# Side-chain swaps in a nanobody against a DUF5606 protein

The target was a DUF5606 domain-containing protein from Bacteroidota.

Target sequence: MSLEKVLAISGKPGLYELLVQTRTGFIAESLADGKKSTVGLRNNVSLLSEISIYTYNEEVKLFEVFRNIAAKENNGEAISHKEDNPTLVAYFREVLPEFDEERVYVSDIKKVLNWYNIIQRRGLIAEAFSATATETEAK

Starting nanobody, numbered sequentially rather than by an antibody scheme: QVQLVESGGGLVQAGDSLRLSCAASGRSFSQLDMGWFRQAPGKERERVASIAVEDNEIDYADSVKGRFTISRDNAKRTLYLQMNTLKPEDTAVYYCAARQFFSRFYWGQGTQVTVSS

The predicted pose of the binder on its target:
Amino acid sequence: MSLEKVLAISGKPGLYELLVQTRTGFIAESLADGKKSTVGLRNNVSLLSEISIYTYNEEVKLFEVFRNIAAKENNGEAISHKEDNPTLVAYFREVLPEFDEERVYVSDIKKVLNWYNIIQRRGLIAEAFSATATETEAK
Amino acid sequence: QVQLVESGGGLVQAGDSLRLSCAASGRSFSQLDMGWFRQAPGKERERVASIAVEDNEIDYADSVKGRFTISRDNAKRTLYLQMNTLKPEDTAVYYCAARQFFSRFYWGQGTQVTVSS
């Protein structure tokens, strides 16, 4: 499974794998239970590969934030997204010190940590960083 | 695509209350993160209150905690801001904002709130 095909759907918990792109929408598979479903063009859908996080300077790609978490945790799990808000904010400051605290909601931080842990529990963190980091560093 | 229209602004005296409304049109109102921002003359736009889709998590700027209450009514596709115990420093143009996840905010055109001392 490629992280480039991983979706978040607004209002739906968890993450999904894009299986088939159709003229009217998508067929996606839940990473939680493997169930396939049709997702229409009217759904608020985002590819994780295209998400960026606001900072006071330039936006940073979500996968770069995941790389920072992976480095901090030695490819292990991040803290739970269920921690209290001050703990979550302090953790995120360590991971992305310049994040824009006016535009980045605590709920965004919770999403980032939850999504990282879903991907990490699927064994995809080491695989994704090894392949992506090798290609980037070879340049 | 989302269109946002604020209403309920006006001129009030310190200590008064005011309720702002934001009517949303377009898709998926219940699936958008929403919030209120404000911009006073000569200042940058700042977040006042937010309500996230997941868990209906609500967050407030420290300057308004205990005085302002954000809520939404999905059936009416409307976001609200109840502003109590208004102070002159609350004077600003108030903007309704919505977004899908980390996407750029959709903004309303704003409604003026002026609090005289």

All structures and binding outcomes here were predicted by computer, and none was measured.

## Trial 1: D33E+V53I

With D33E+V53I, the binder was predicted to bind less tightly than the starting design, which was retained. Binder D33, in CDR1, had formed a salt bridge with target K111 while sitting near the like-charged D108. Binder V53, in CDR2, had grazed target S10 and G11. Both swaps added bulk, so crowding was possible, but the variant could not be placed reliably enough to tell.

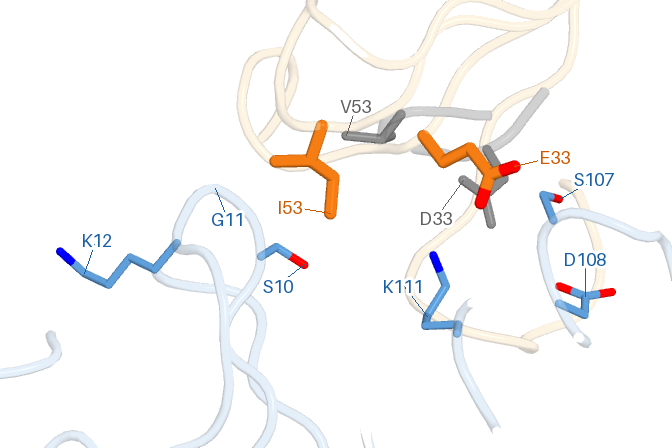
D33E+V53I near target S10, G11, D108 and K111, with old side chains gray, new ones orange and target residues blue. In every panel, a dashed line is a polar contact in that particular model; the description keeps to bonds found in a majority of the models.

## Trial 2: F102I+F105M

The modelled complex with the F102I+F105M variant was weaker than the starting one, and these CDR3 swaps were dropped. Binder F102 had nestled among target I51, I53, D108, V112 and W115, while binder F105 lay against target Y105. The variant's position was uncertain. Both replacements were still hydrophobic, which suggested that ring size or shape mattered at one or both sites.

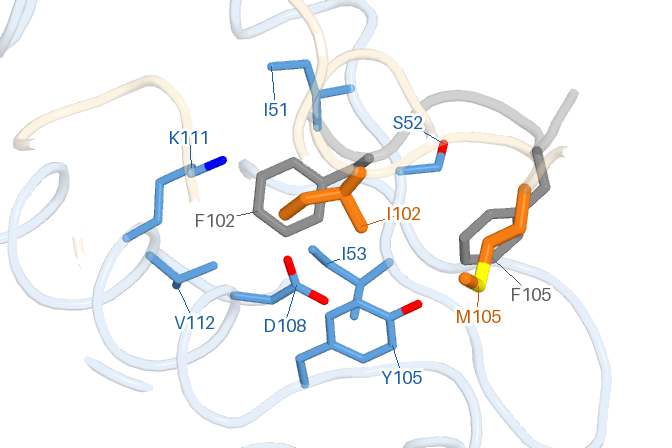
F102I+F105M beside target I51, I53, Y105 and V112.

## Trial 3: S103K

Once S103K was made, the starting design was outperformed in predicted binding, and the variant became the best design so far. In CDR3, serine had brushed target Y54; lysine also reached target V45 and S46, though only lightly. Binder Q31 lost its packing against target S10, as did binder F102 against target V112. These contacts did not readily explain the gain.

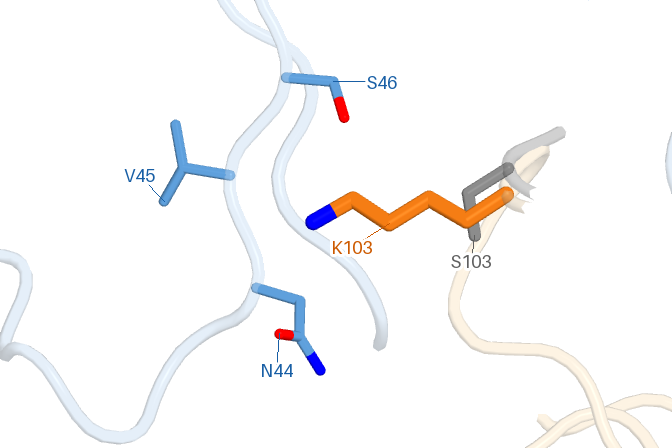
S103K beside target N44, V45 and S46.

## Trial 4: E57Q+Q100I+F101M

With E57Q+Q100I+F101M, the binder was predicted to bind more tightly than the best design so far, and all three swaps were kept.

In CDR2, E57 had hydrogen-bonded to target N85, rested against S107 and K110, and formed a salt bridge with K110. Neutral Q57 simply hydrogen-bonded to that lysine. In CDR3, I100 gave up glutamine's hydrogen bond to target N44 and only skimmed it. Binder M101 kept the phenylalanine's contacts with target A8, K111 and W115, but not I9, S10 or S46.

Elsewhere, binder Q31 gained a hydrogen bond to target N44, binder E54 gained a salt bridge with target K111, and binder F102 met target V112 again. The benefit may have come from neighbours settling better, but no single swap could be credited.

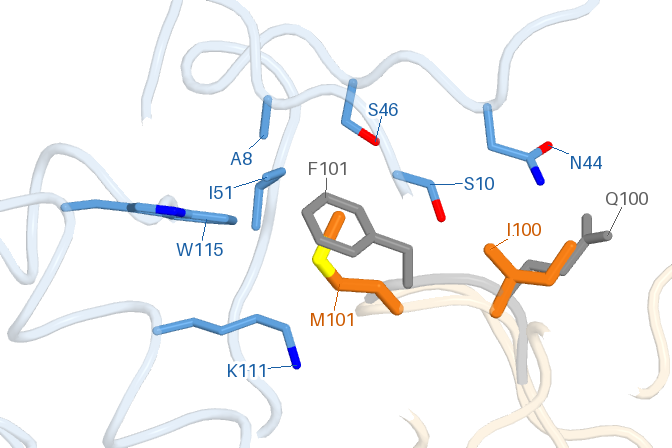
Q100I+F101M near target A8, S10, N44, K111 and W115.

## Trial 5: Q57E+I100N

The complex with the Q57E+I100N variant was computed to be weaker than that of the best design so far, and the pair was discarded. Binder E57 recovered its salt bridge with target K110 and its contact with S107, and binder N100 sat against target N44. However, binder Q31 lost its hydrogen bond to N44, which may have contributed. Restoring a salt bridge did not guarantee a better prediction.

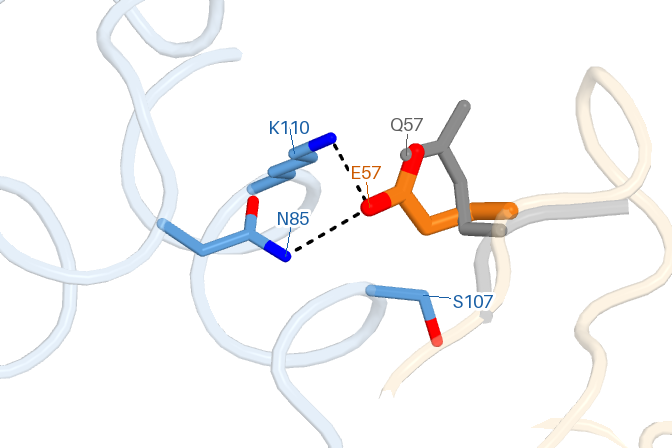
Q57E beside target N85, S107 and K110.

## Trial 6: M34L+G35N

After M34L+G35N, the best design so far remained the better predicted binder. Both original CDR1 residues had lightly touched target Y105. Binder L34 made no lasting contact, whereas N35 lay against the tyrosine and hydrogen-bonded to it. The contacts did not account for the decline; one possibility was a disturbance of the nanobody's own fold.

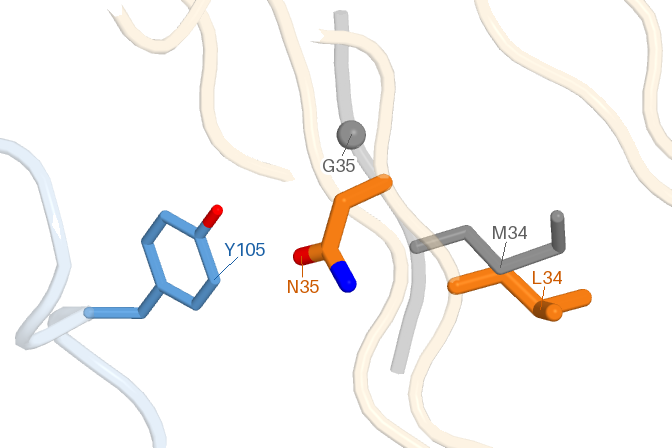
M34L+G35N beside target Y105.

## Trial 7: Q31W+F102K

With Q31W+F102K, the binder was predicted to bind far less tightly than the best design so far, and neither swap was kept. Binder Q31, in CDR1, had hydrogen-bonded to target N44, and F102 had filled the largely hydrophobic target pocket around I51, I53, V112 and W115. No dependable binding arrangement emerged. Burying a charge is usually costly, making lysine a plausible cause, although the bulky tryptophan could have contributed.

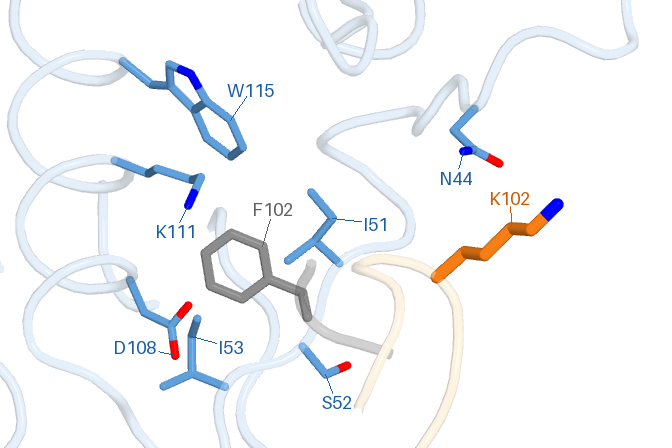
F102K, overlaid on the earlier design's pose, near target I51, I53, D108 and W115.

## Trial 8: I58T

The modelled complex with the I58T variant was tighter than that of the best design so far, and the swap was carried forward. Neither residue at this CDR2 position made a lasting target contact, but binder R99 gained a hydrogen bond to the backbone of target R103. The smaller, more polar threonine presumably acted indirectly.

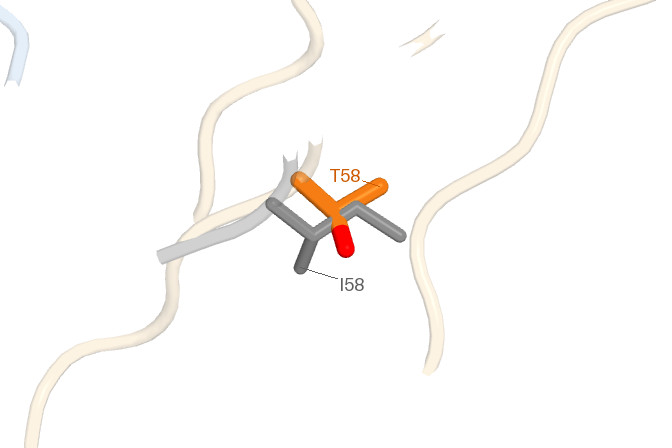
I58T, with no target residue close enough to be drawn.

## Trial 9: D55E

When D55E was made, the best design so far was matched in predicted binding and stayed unchanged. Neither acid at this CDR2 position engaged the target consistently in this comparison, so lengthening the side chain while keeping its charge probably altered little.

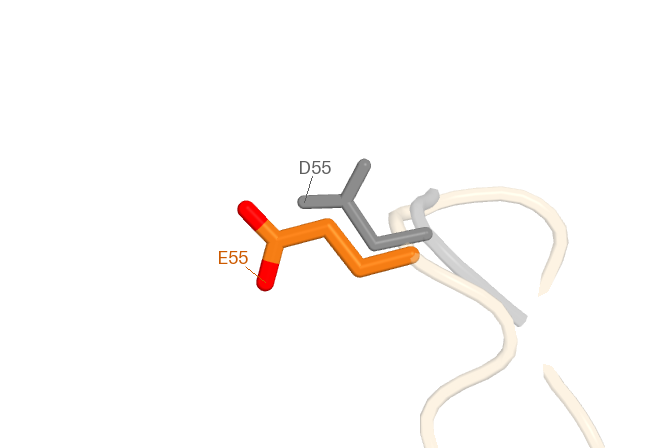
D55E, with no target residue near enough to show.

## Trial 10: Q31L+S50K

With Q31L+S50K, the binder was expected to bind more tightly than the best design so far, and both swaps were adopted. Binder L31 traded a hydrogen bond to target N44 for packing against S10 and N44. In CDR2, K50 preserved serine's contact with target Y105 and added hydrogen bonds to the backbone of target E102 and V104. Lysine's long arm and terminal amine suit such reaches to backbone carbonyls.

The backbone of binder M34 also hydrogen-bonded to target Y105, and framework F37 met target R103. Framework R47 gained a salt bridge with target E102 but lost a hydrogen bond to that residue's backbone and its packing against Y105. Binder Q57 lost its hydrogen bond to target K110. The two swaps' contributions could not be separated.

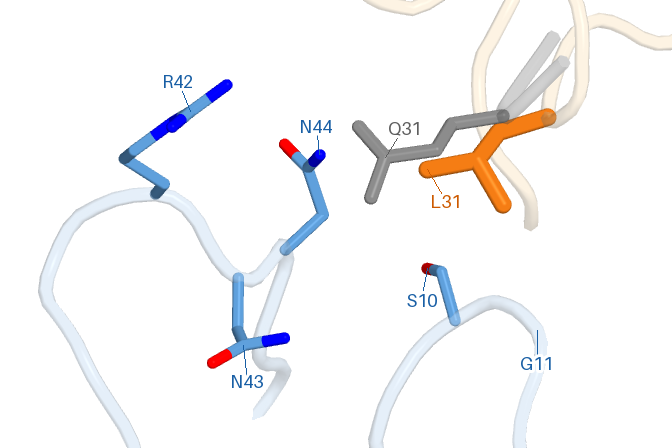
Q31L near target S10, G11, R42 and N44.

## Trial 11: F102L+F105M

The complex with the F102L+F105M variant was predicted to be far weaker than that of the best design so far, and the pair was rejected. Binder L102 still touched target I51, D108 and W115 but no longer I53, K111 or V112. Binder M105 stayed against target Y54 and R103 and added a hydrogen bond from its backbone to Y54, yet lost target Y105.

Also gone were binder D55's salt bridge with target K110 and binder K103's hydrogen bond to the backbone of target V45. As in trial 2, aliphatic side chains seemed a poor substitute for at least one ring.

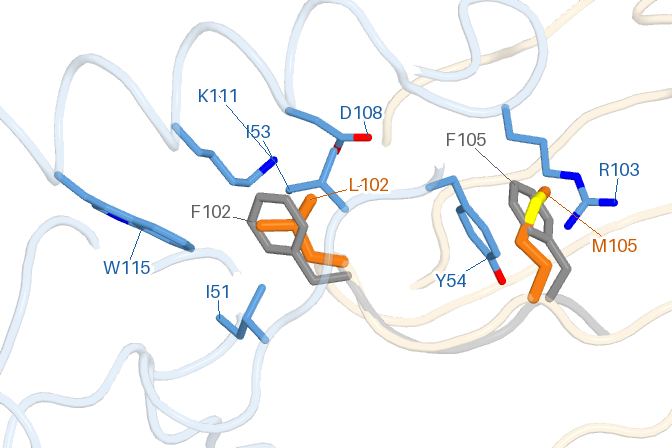
F102L+F105M among target I51, I53, Y54, R103 and W115.

## Trial 12: L31N+D33F+G35M

After L31N+D33F+G35M, the best design so far remained by far the better predicted binder. In CDR1, L31 had rested against target S10 and N44, D33 had lain against target Y105 near D108, and G35 had grazed Y105. The variant could not be positioned with confidence. Large side chains may have crowded the tyrosine, outweighing any relief of charge repulsion, but losing the leucine could also have mattered.

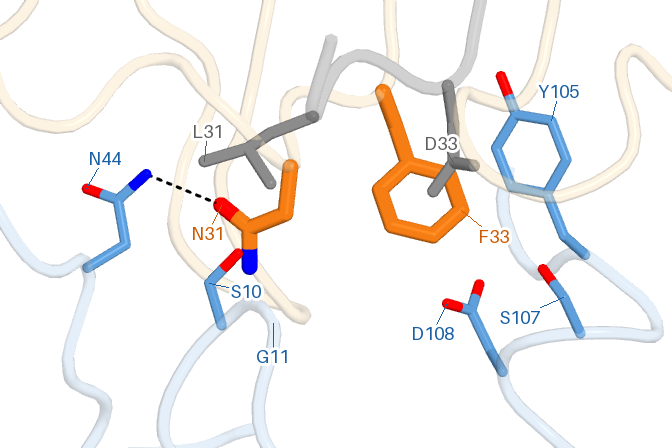
L31N+D33F near target S10, N44, Y105 and D108.

## Trial 13: M34I+E54I

With M34I+E54I, the binder was computed to bind far less tightly than the best design so far, and both swaps were dropped. Binder M34 had hydrogen-bonded through its backbone to target Y105, and E54, in CDR2, had paired with target K111. Isoleucine could not supply that salt bridge, and its branching at position 34 might have shifted the backbone. Without a trustworthy model of the complex, both explanations stayed tentative.

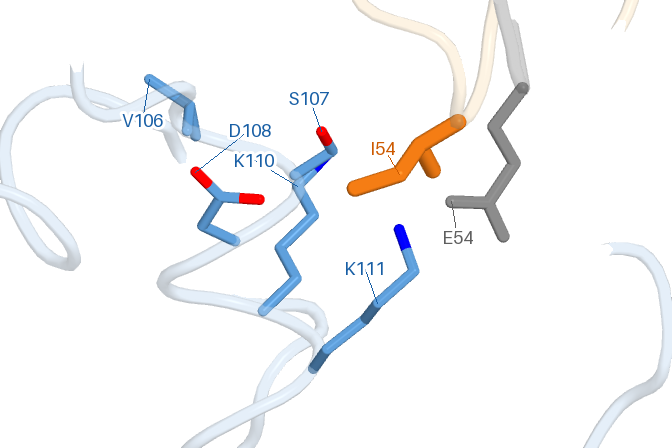
E54I, overlaid on the earlier design's pose, near target D108, K110 and K111.

## Trial 14: R27H

The modelled complex with the R27H variant was about as tight as that of the best design so far, so arginine stayed. In CDR1, R27 had sat near the similarly positive target R42, while histidine made no persistent contact. Binder K103 lost its hydrogen bond to the backbone of target V45. Perhaps the effects cancelled, or the repulsion had been mild.

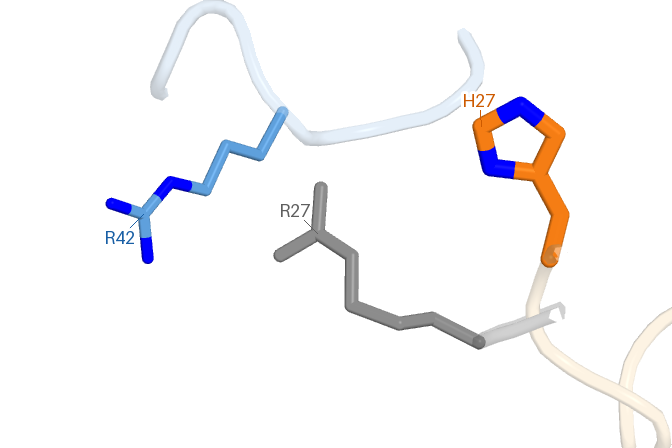
R27H beside target R42.

## Trial 15: R27N+R99G+F105L

After R27N+R99G+F105L, the best design so far kept its place as much the stronger predicted binder. Besides removing the charge near target R42, the swaps took away binder R99, a CDR3 residue that paired with target D108 and lay against Y105. They also removed the binder ring that touched target Y54, R103 and Y105. The variant's placement was unresolved, and the CDR3 losses seemed the likelier causes, though neither was isolated here.

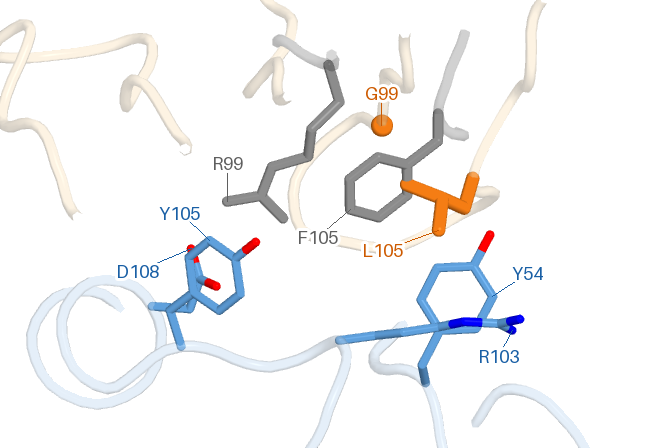
R99G+F105L near target Y54, R103, Y105 and D108.

## Trial 16: R104E

With R104E, the binder was predicted to bind less tightly than the best design so far, and the swap was discarded. This CDR3 arginine had brushed target Y54 and E59; glutamate brushed only Y54, and binder K103 lost its hydrogen bond to the backbone of target V45. Reversing the charge near acidic E59 probably turned attraction into repulsion, which can act without close packing.

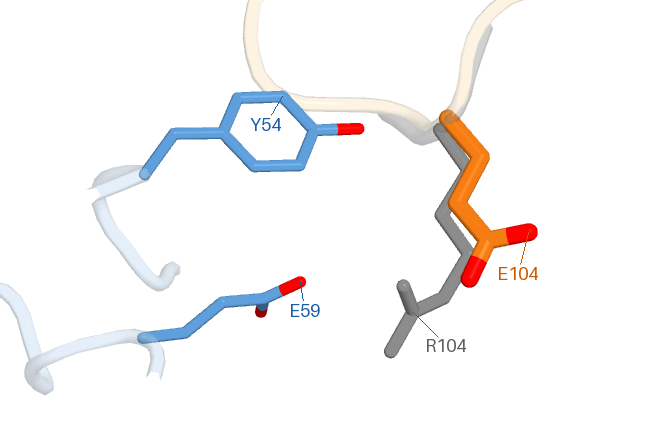
R104E beside target Y54 and E59.

## Trial 17: F102K

The complex with the F102K variant was predicted to be far weaker than that of the best design so far, so phenylalanine stayed. Its ring had contacted target I51, I53, D108, K111, V112 and W115, whereas the variant found no convincing fit. Here lysine was damaging without the accompanying Q31W of trial 7. A flexible, charged chain apparently could not replace the ring in this mostly nonpolar pocket, even with D108 nearby.

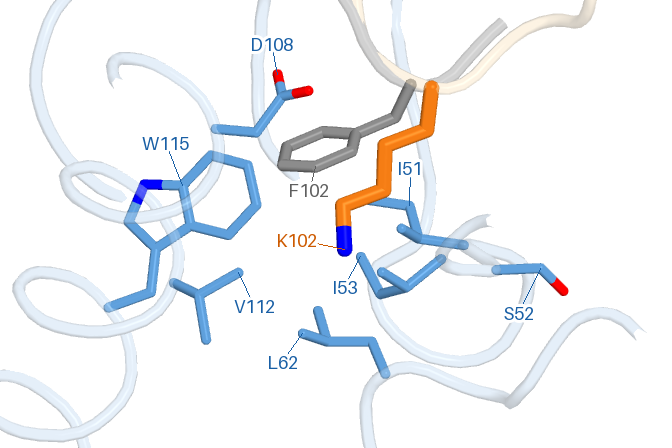
F102K, overlaid on the earlier design's pose, among target I51, I53, V112 and W115.

## Trial 18: F105D

After F105D, the best design so far remained far ahead in predicted binding. Binder F105 had lain against target Y54, R103 and Y105, and the variant's orientation was uncertain. Small, charged aspartate probably could not replace the broad surface that the ring had offered those tyrosines, despite the neighbouring arginine.

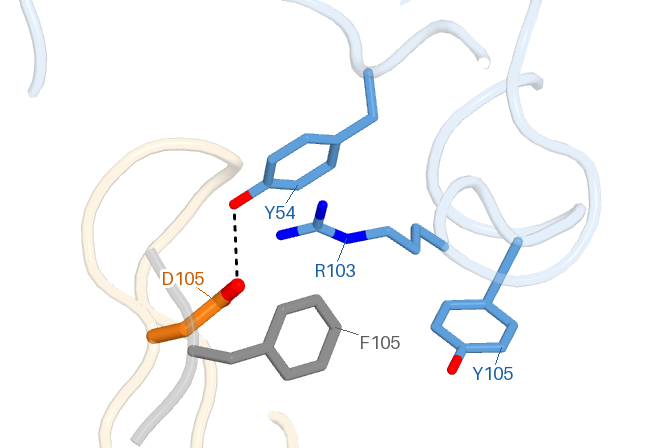
F105D beside target Y54, R103 and Y105.

## The design with Q31L+S50K+E57Q+I58T+Q100I+F101M+S103K

The best design overall came from trial 10 and included the swaps kept from trials 3, 4 and 8. It was predicted to bind far better than the starting nanobody, and its interface was modelled with confidence.

Final sequence: QVQLVESGGGLVQAGDSLRLSCAASGRSFSLLDMGWFRQAPGKERERVAKIAVEDNQTDYADSVKGRFTISRDNAKRTLYLQMNTLKPEDTAVYYCAARIMFKRFYWGQGTQVTVSS

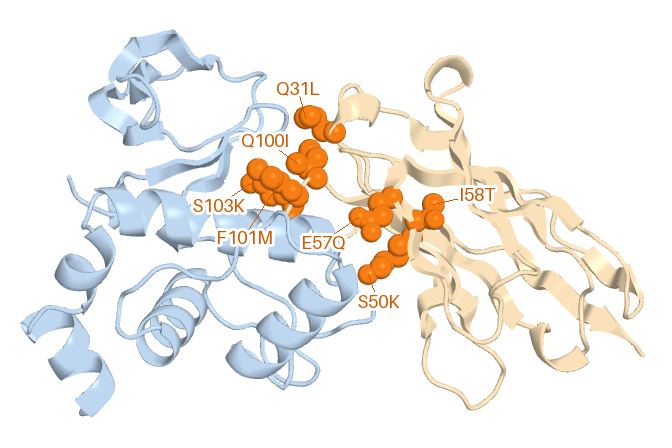
The whole final complex, with the target pale blue, the binder pale orange and side chains that differ from the start as orange spheres.

## What this target wants from a binder

The predictions most clearly favoured two aromatic anchors in CDR3: F102 in the target pocket of I51, I53, V112 and W115, and F105 against target Y54, R103 and Y105. The favoured design added nonpolar packing from binder L31, I100 and M101 around target S10, N44 and W115, although each arrived alongside other swaps.

Polar partners surrounded this core. Binder R99 paired with target D108, R47 with target E102, and acidic E54 and D55 with target K111 and K110. Binder K50 and K103 reached the target's backbone, and the backbone of binder M34 held target Y105. Only K103 and the non-contacting T58 improved predicted binding as single swaps.

The predictions argued against lysine at binder position 102, acids at 104 or 105, and replacing both rings with aliphatic chains. Combinations that enlarged binder residues 33 or 35, or replaced M34, E54 or R99, also fared poorly, though the blame could not be assigned to individual swaps.